Researcher: The target is a DUF1149 family protein from Lacticaseibacillus: MAFKQLSLTVKSFHFDLTPQGGDATQDIQVAMRQVEPNDSTRKAALAQGHMFEVLVPFTIRPAGYGFQVAGEISLFVQTLDYFGAAQDLPQAELAQISQPAIAKIQSLTYDVTRSITGEGVQLNFQPATSR

The starting binder is a nanobody, numbered sequentially along its chain: QVQLVESGGGLAKPGGSLRLSCVATGTVSGINSMGWYRQAPGKDRELVAEITSGGSIDYADSVKGRFTISRDDAKNAVYLQMSDLKSEDTAVYYCNIKKIRRVGGLTFEFDYWGQGTRVTVSS

Backbone model:
């Protein structure tokens, strides 16, 4: 199934230094809801598929580091030739839809940690691959 | 697929009682919470009561002390005991569940809704 990314907005991004030795956390939530655009031009595009708002609030304290990042990413996406509900999307499609938010969190964290501490940190949210 | 079947709505007089029931069938794994929302004519849908799988309960201020939510995990059912009913409680009541799906390191939460059951409170 195909998707079109309509927009990506970083609604907030927070970086805090933290004491070392605390518990690691990775809390990345995704909320999807079907939306209808306000203007008539974008409403006509609904004939191609549904539009969804994808909100990604996150709080991440990676193991072995002394910082935490938190914030919220907002995506708007459109399915192509799919008119079902968000909850009916298969696992692989949900992963693909959320990937731009994951990539943005990774790039912001790398840039901010490099700027503030001198050493960029590349977060990894991928599940362990089966060998 | 999960299906939600509501029952127990109807007509009541002020001060009366009703008990709403909702049973989830089909794919019932991953239910994180069950609850009730209501929508009066001309108003937005609002939370009435919600109970999480961990047992935490949240009520709207307008129903606190009058309504009681409970769940039966063996039946995948949620109940709303409504007492001391008022005309302001007139609405269509919707059963809701929230299901968790984990995709990689991400947590998705999806809402599922029943068709609604009408509650009318009038003298």
């Amino acid at each position: 199934m195909a998707f079109k990314q309509l927009s990506l907005t970083v609604k907030s991004f927070h970086f805090d230094l933290t004491p070392q030795g605390g518990d690691a956390t990775q809390d990345i939530q995704v909320a999807m809801r079907q939306v209808e655009p306000n203007d008539s031009t974008r409403k006509a595009a609904l004939a191609q598929g549904h539009m969804f708002e994808v909100l990604v609030p996150f709080t991440i304290r990676p193991a072995g580091y002394g910082f935490q990042v938190a914030g919220e990413i907002s995506l708007f996406v459109q399915t192509l030739d799919y008119f079902g509900a968000a909850q009916d999307l298969p696992q692989a499609e949900l992963a693909q839809i959320s990937q731009p938010a994951i990539a943005k969190i990774q790039s912001l964290t790398y840039d901010v940690t490099r700027s503030i501490t001198g050493e960029g940190v590349q977060l990894n949210f991928q599940p362990a691959t089966s060998r | 697929q999960v299906q939600l079947v509501e029952s127990g709505g109807g007509l009541a007089k002020p001060g009366g009682s009703l008990r709403l029931s909702c049973v989830a069938t089909g794919t019932v794994s991953g239910i994180n919470s069950m609850g009730w929302y209501r929508q009066a004519p001309g108003k937005d849908r609002e939370l009435v009561a919600e109970i999480t799988s961990g047992g935490s309960i949240d009520y709207a201020d307008s129903v606190k002390g009058r309504f009681t939510i409970s769940r039966d995990d063996a039946k995948n059912a949620v109940y709303l005991q409504m007492s001391d009913l008022k005309s302001e409680d007139t609405a269509v009541y919707y059963c809701n569940i929230k299901k968790i799906r984990r995709v990689g390191g991400l947590t998705f939460e999806f809402d599922y809704w029943g068709q609604g059951t009408r509650v009318t409170v009038s003298s």

Modeller: All structures and binding outcomes here are computed rather than measured.

Researcher: The first variant changes the binder's isoleucine 100 to tyrosine, at a CDR3 position with no steady target contact. Should it be considered a downgrade from its parent, the starting design?

Modeller: No, it is predicted to be a lateral move. Tyr100 also makes no lasting contact. Binder Glu109 gains contacts while binder residues 101 to 103 lose some, which may cancel out. The parent stays.

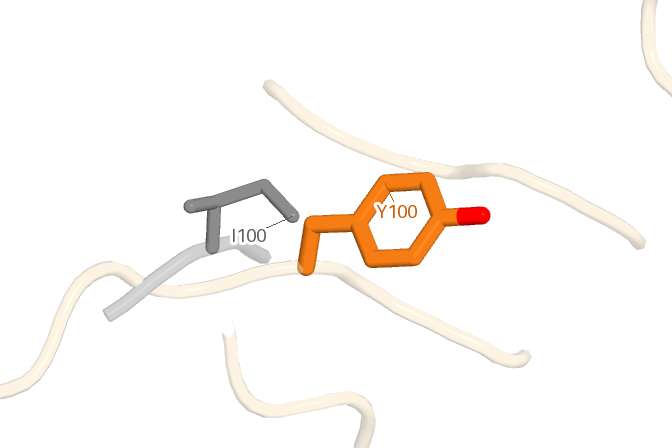
Isoleucine 100 to tyrosine, with the old side chain gray and the new one orange; target residues, blue in other close-ups, are too distant to appear. In every panel, a dashed line is a polar contact in that particular model; some don't hold up in repeat predictions, and the text doesn't count them.

Researcher: Binder Phe108 rests against the target's Val30, Met32 and Leu94. Does changing phenylalanine 108 to valine raise, lower or preserve binding?

Modeller: It lowers predicted binding sharply, so Phe108 stays. The variant cannot be placed reliably on the target. Valine is probably too short to fill this hydrophobic site between strand and helix.

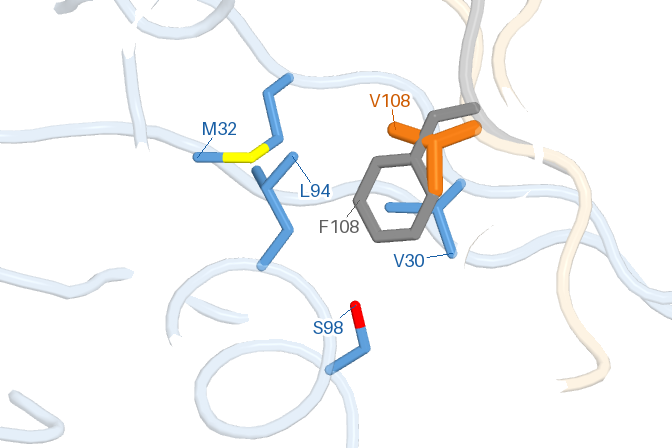
Phenylalanine 108 to valine, with target Val30, Met32, Leu94 and Ser98.

Researcher: Binder Phe110 contacts the target's Met32, Ala86, Gln87 and Leu94. What is the net effect of phenylalanine 110 to isoleucine?

Modeller: A large predicted loss, and the parent stands. No dependable bound arrangement emerges. Isoleucine is hydrophobic too, so the ring's size and flat shape seem to matter.

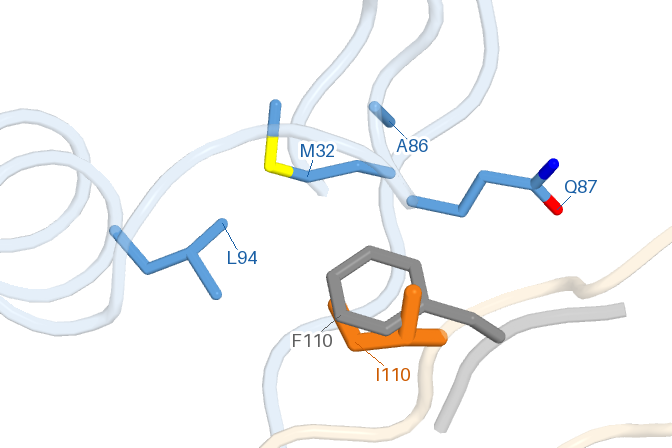
Phenylalanine 110 to isoleucine, with target Met32, Ala86, Gln87 and Leu94.

Researcher: Take asparagine 32 to arginine in CDR1 with glycine 105 to valine in CDR3. Asn32 has no stable contact, and Gly105 grazes the target's Gln26 and Ile28. Is binding better or worse?

Modeller: Better, as modelled, and this becomes the parent. Val105 settles against the target's Ile28 and Phe125, while Arg32 finds no steady partner. Added hydrophobic packing is a plausible reason, though this variant does not separate the substitutions.

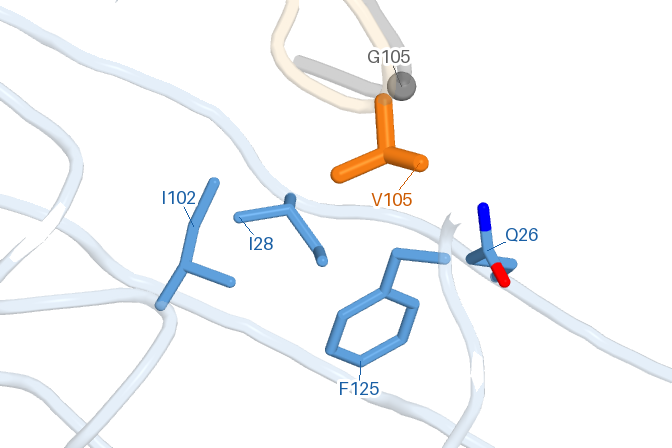
Glycine 105 to valine, with target Gln26, Ile28, Ile102 and Phe125.

Researcher: Binder Glu109 now just brushes target Val30, and binder Phe110 lies against target Ala86, Gln87 and Leu94. Is glutamate 109 to arginine with phenylalanine 110 to tyrosine a downgrade?

Modeller: Yes, a large predicted downgrade, and neither is kept. The complex is too uncertain to read contacts from. The charge reversal, the added hydroxyl or both could be responsible.

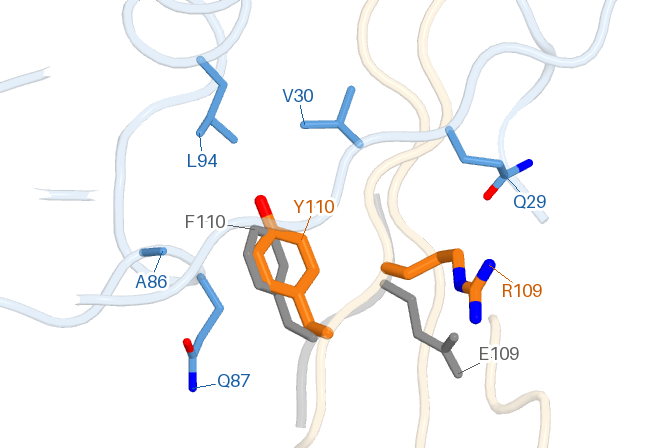
Glutamate 109 to arginine and phenylalanine 110 to tyrosine, with target Gln29, Val30, Ala86, Gln87 and Leu94.

Researcher: Binder Leu106 touches the target's Ile28, Val30 and Ile102. Indicate whether leucine 106 to alanine raises, lowers or preserves binding.

Modeller: It raises predicted binding and is carried forward. Ala106 reaches only Ile28, but its neighbours adjust. Binder Val105 trades packing against target Ile28 for a backbone hydrogen bond to Gln26, binder Phe108 reaches target Ser98, and binder Glu109 pairs backbones with target Val30. The smaller side chain may let the whole loop seat more closely.

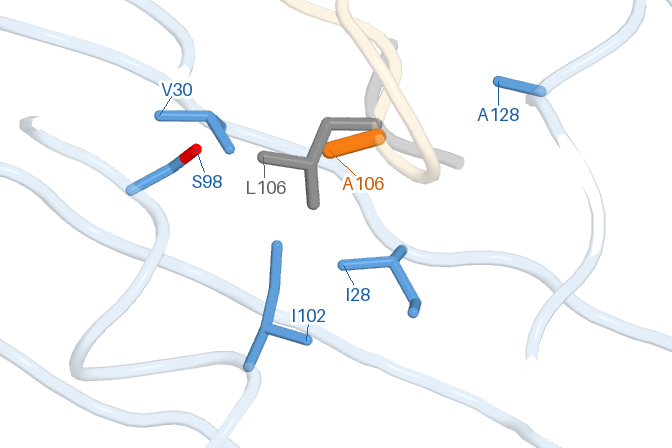
Leucine 106 to alanine, with target Ile28, Val30, Ser98, Ile102 and Ala128.

Researcher: Binder Arg102 bonds through its backbone to target Gln91, lies along target Ala128 and Thr129, and hydrogen-bonds to the Ala128 backbone. What is the net effect of arginine 102 to lysine?

Modeller: Essentially none is predicted, so arginine stays. Lysine keeps the Gln91 bond and the packing, and exchanges the Ala128 bond for bonding and packing with target Ser130. Either long, positive side chain seems to suit the target's C-terminal tail.

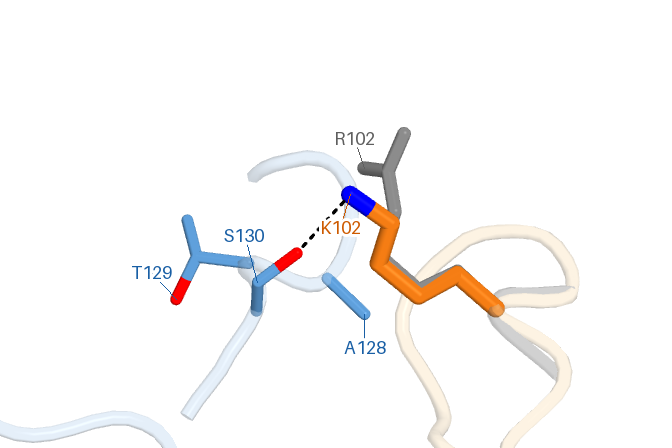
Arginine 102 to lysine, with target Ala128, Thr129 and Ser130.

Researcher: Binder Glu109 has its backbone hydrogen bond with target Val30. Tell me whether glutamate 109 to valine leaves binding better or worse.

Modeller: Better in the prediction, making this the parent. The backbone bond persists, and binder Arg32 gains a hydrogen bond to target Gln29. Valine favors an extended backbone and may steady the pairing with the target's strand, although its own contacts show nothing new.

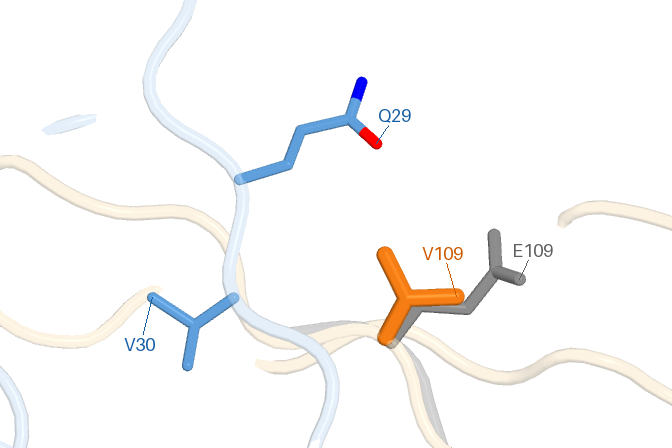
Glutamate 109 to valine, with target Gln29 and Val30.

Researcher: Binder Phe110 still meets target Ala86, Gln87 and Leu94. Should phenylalanine 110 to tyrosine, on its own, count as a downgrade?

Modeller: Yes, a predicted downgrade, so it is dropped. Tyr110 keeps Ala86 and Gln87 but loses Leu94. The hydrogen bonds from binder Arg32 to target Gln29 and binder Arg101 to target Gln91 also go. Accommodating the polar hydroxyl probably shifts the ring away from the leucine.

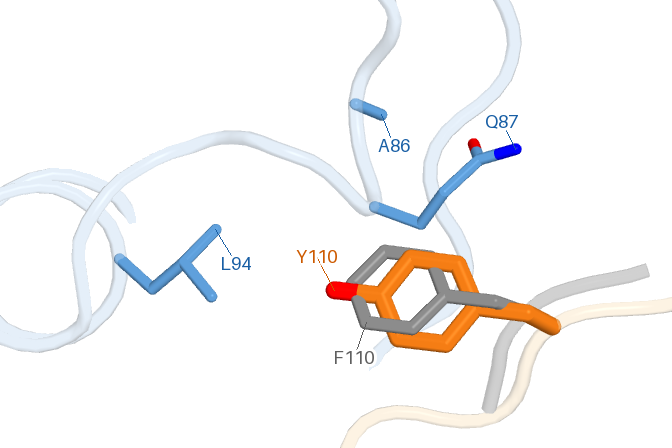
Phenylalanine 110 to tyrosine, with target Ala86, Gln87 and Leu94.

Researcher: Binder Arg101 hydrogen-bonds to target Gln91 and the backbone of target Gln87 and Leu89. Does arginine 101 to phenylalanine raise, lower or preserve binding?

Modeller: It lowers computed binding, and Arg101 stays. Phe101 holds no steady contact, and binder Arg102 loses its backbone bond to Gln91. Arginine can donate hydrogen bonds to exposed carbonyls in this turn between helices, and a phenyl ring cannot, which likely explains the loss.

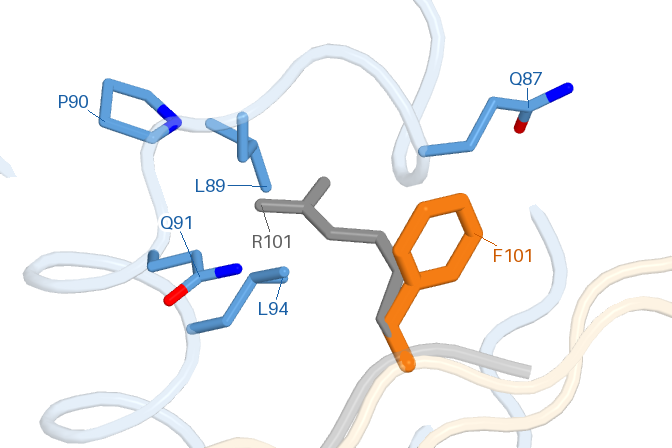
Arginine 101 to phenylalanine, with target Gln87, Leu89, Pro90, Gln91 and Leu94.

Researcher: Consider glycine 30 to asparagine, isoleucine 100 to tyrosine and glycine 104 to valine. In the binder, Gly30 has no regular contact, Ile100 skims target Arg131, and Gly104 pairs backbones with target Ala128. What is the net effect?

Modeller: A predicted gain, and all three enter the parent. Asn30 remains unengaged, Val104 keeps the backbone bond, and Tyr100 lies against Arg131. Binder Arg32 and Ser53 gain hydrogen bonds to that residue, although binder Arg102 now sits near its like charge. A better hold on the tail may be the reason, but no single substitution can take the credit.

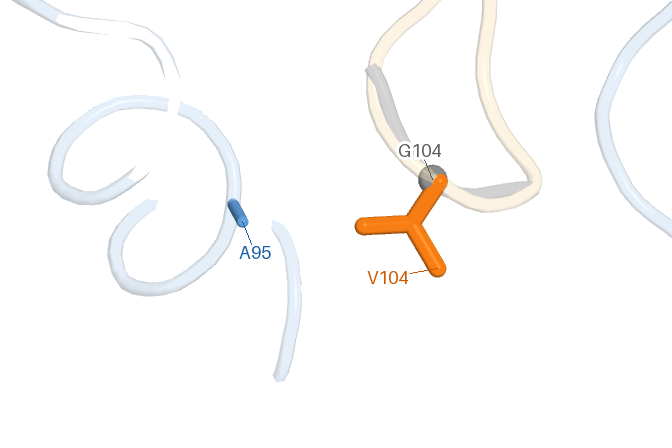
Glycine 104 to valine, with target Ala95.

Researcher: Binder Val104 engages target Ala128 backbone to backbone. Does valine 104 to arginine leave binding better or worse?

Modeller: Neither; predicted binding is about equal, and valine stays. Arg104 retains the bond and adds contact with target Ala95. This position appears to work mainly through its backbone.

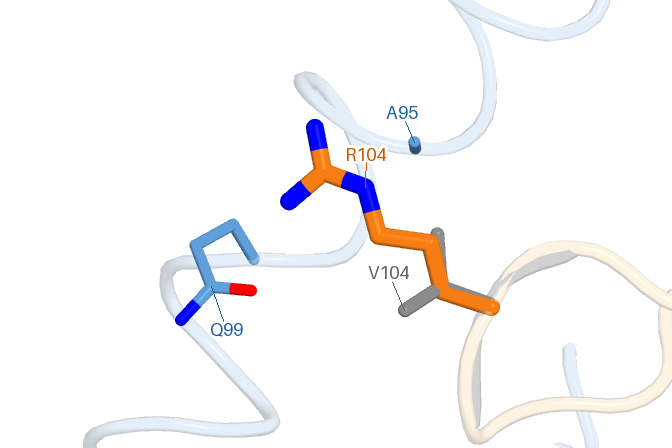
Valine 104 to arginine, with target Ala95 and Gln99.

Researcher: Binder Arg32 hydrogen-bonds to target Gln29, and rests against target Arg131 while bonding to its backbone. Is arginine 32 to glycine a downgrade?

Modeller: Yes, binding is expected to weaken, so the parent stands. Gly32 loses those contacts, and binder Ser53 and Arg102 lose hydrogen bonds to the tail as well. The long arginine seems to help hold the tail where other residues can reach it.

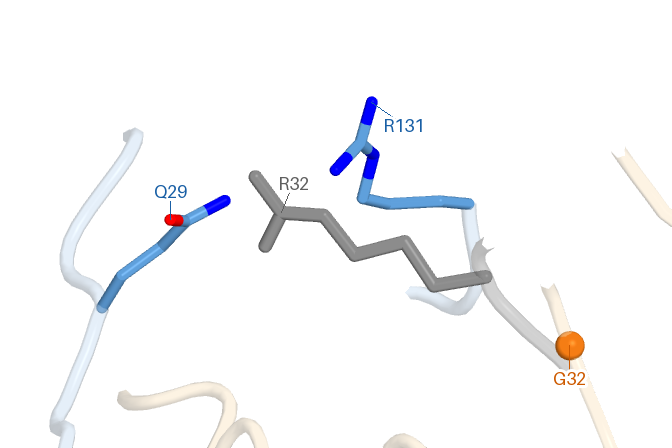
Arginine 32 to glycine, with target Gln29 and Arg131.

Researcher: Ser53, in CDR2, bonds to target Arg131, and binder Phe108 sits among target Val30, Met32, Leu94 and Ser98. Does serine 53 to valine with phenylalanine 108 to serine raise, lower or preserve binding?

Modeller: It greatly lowers predicted binding, and both are discarded. The binder has no trustworthy placement. Losing the ring fits the earlier result with valine at 108, but removing the Ser53 hydroxyl may contribute.

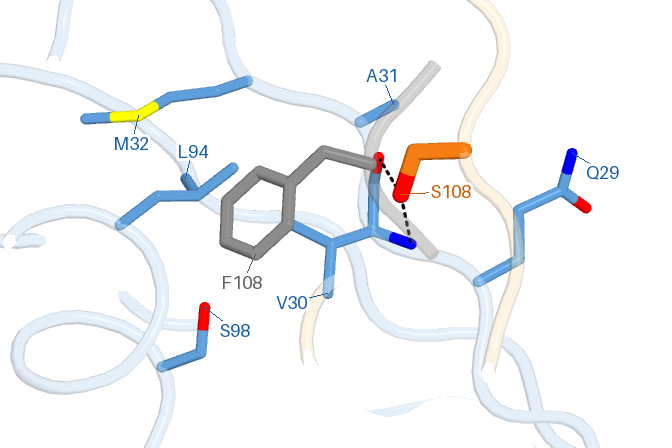
Phenylalanine 108 to serine, with target Val30, Met32, Leu94 and Ser98 among the residues drawn.

Researcher: Binder Val105 nestles against target Ile102 and Phe125, with a backbone bond to target Gln26. What is the net effect of returning valine 105 to glycine?

Modeller: A large computed loss, so valine stays. Gly105 makes only glancing contacts. Binder Arg32 and Ser53 let go of target Arg131, although binder Arg101 gains contact with target Leu94. Valine probably both anchors the loop on a hydrophobic patch and limits its flexibility.

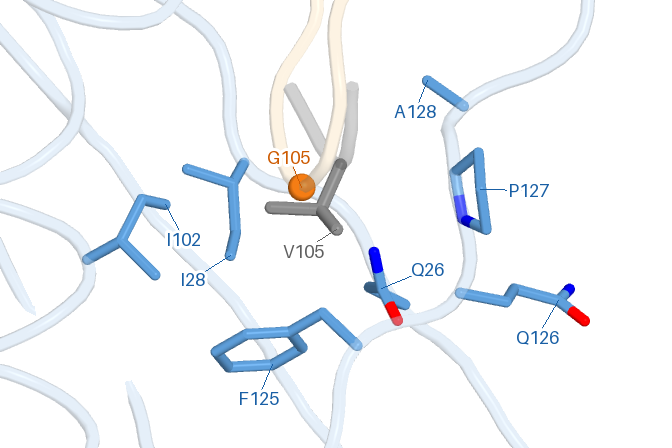
Valine 105 to glycine, with target Gln26, Ile28, Ile102 and Phe125 through Ala128.

Researcher: Binder Thr107 pairs backbones with target Ile28 and Val30, hydrogen-bonds to target Ser130 and touches target Arg131, the partner of binder Ser53. Is binding better or worse with serine 53 to glutamine and threonine 107 to tryptophan?

Modeller: Worse, as predicted by the structure, and neither is kept. Trp107 retains the strand pairing and spreads along target residues 128 to 131, but without bonding to Ser130. Gln53 has no steady contact, and binder Arg32 loses its partners. Extra bulk apparently cannot replace the polar network, though either substitution could be disrupting it.

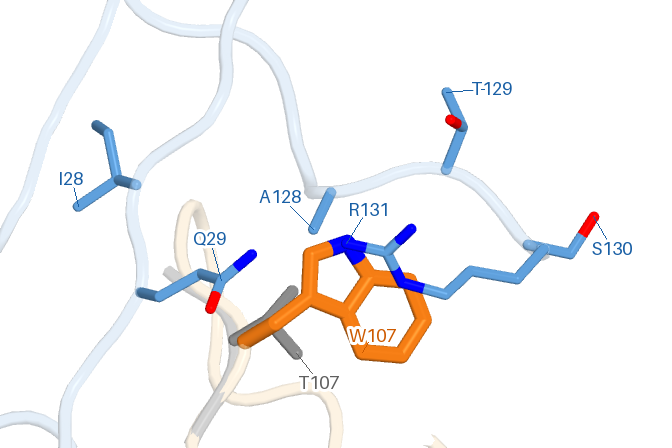
Threonine 107 to tryptophan, with target Ile28, Gln29 and Ala128 through Arg131.

Researcher: Take arginine 102 to serine, threonine 107 to leucine and phenylalanine 108 to leucine. Arg102 links target Gln91 to the tail, Thr107 links strand to tail, and Phe108 covers target Val30, Met32, Leu94 and Ser98. Is this variant a downgrade?

Modeller: Yes, a severe one by prediction, leaving the parent unchanged. How it would sit on the target is unresolved. It removes polar side-chain groups and an aromatic ring together, so the loss cannot be apportioned.

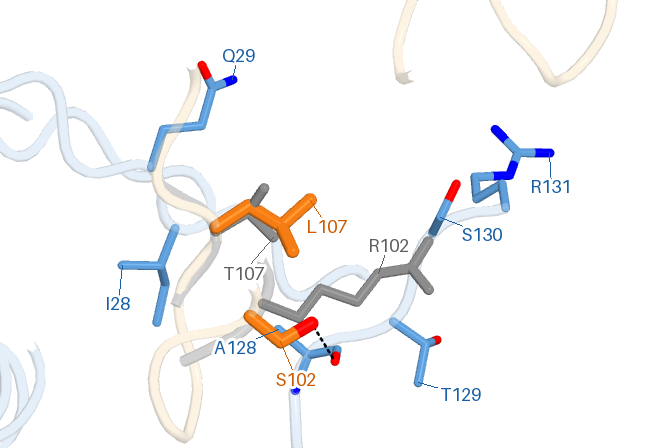
Arginine 102 to serine and threonine 107 to leucine, with target Ile28, Gln29 and Ala128 through Arg131.

Researcher: In the binder, Thr107 bridges the target's strand and tail, Val109 pairs with target Val30, and Tyr112 leans on target Gln87. Do threonine 107 to asparagine, valine 109 to leucine and tyrosine 112 to asparagine together raise, lower or preserve binding?

Modeller: They lower modelled binding steeply, and none is kept. The strand pairing survives and Leu109 adds contact with target Gln29, but Asn112 hardly reaches Gln87. Asn107 bonds to the backbone of target Thr129 in place of Ser130. Binder Tyr100 slips from target Arg131 to Ser130, and binder Arg32 and Ser53 lose their bonds to Arg131. A displaced tail and reduced packing at Gln87 may both contribute.

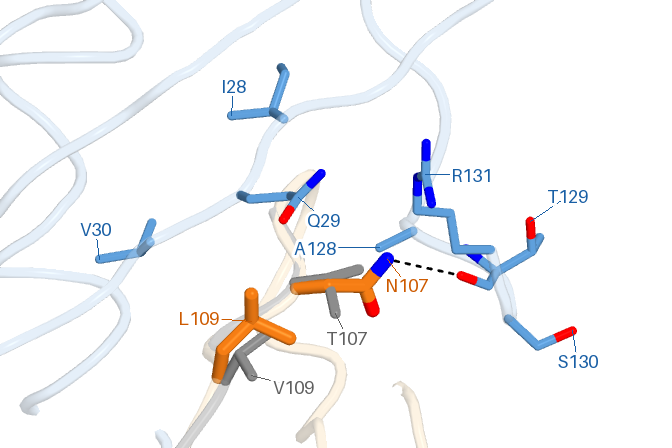
Threonine 107 to asparagine and valine 109 to leucine, with target Ile28 through Val30 and Ala128 through Arg131.

Researcher: Which design is best overall?

Modeller: The current parent, which is predicted to bind far better than the start and has a confidently modelled interface. It carries Asn30, Arg32, Tyr100, Val104, Val105, Ala106 and Val109: QVQLVESGGGLAKPGGSLRLSCVATGTVSNIRSMGWYRQAPGKDRELVAEITSGGSIDYADSVKGRFTISRDDAKNAVYLQMSDLKSEDTAVYYCNIKKYRRVVVATFVFDYWGQGTRVTVSS

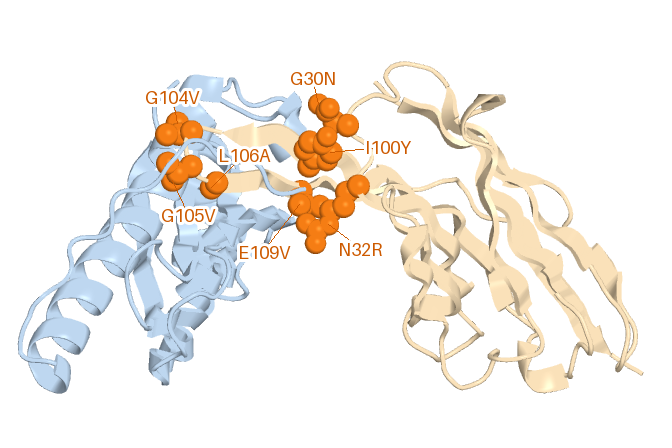
The final complex, with the target pale blue, the binder pale orange and side chains that differ from the start as orange spheres.

Researcher: What does this target want from a binder?

Modeller: The predictions favor a CDR3 that pairs its backbone with the target's strand at Ile28 and Val30 and sets hydrophobic anchors beside it. On the binder, that means phenylalanine at 108 and 110 and valine at 105, with a small alanine at 106 and valine over glutamate at 109.

Around that core, they favor hydrogen-bond donors: binder Arg101 for the target's turn from Gln87 to Gln91, and binder Arg32 for target Gln29 and the tail. Binder Ser53, Tyr100 and Thr107 also hold the tail, and Tyr112 covers target Gln87, though evidence for their value comes only from combined substitutions. Binder position 102 accepts lysine, and 104 accepts arginine.

The predictions argue against shrinking either phenylalanine, adding a hydroxyl at 110, putting glycine at 32 or 105, or exchanging Arg101 for a nonpolar ring.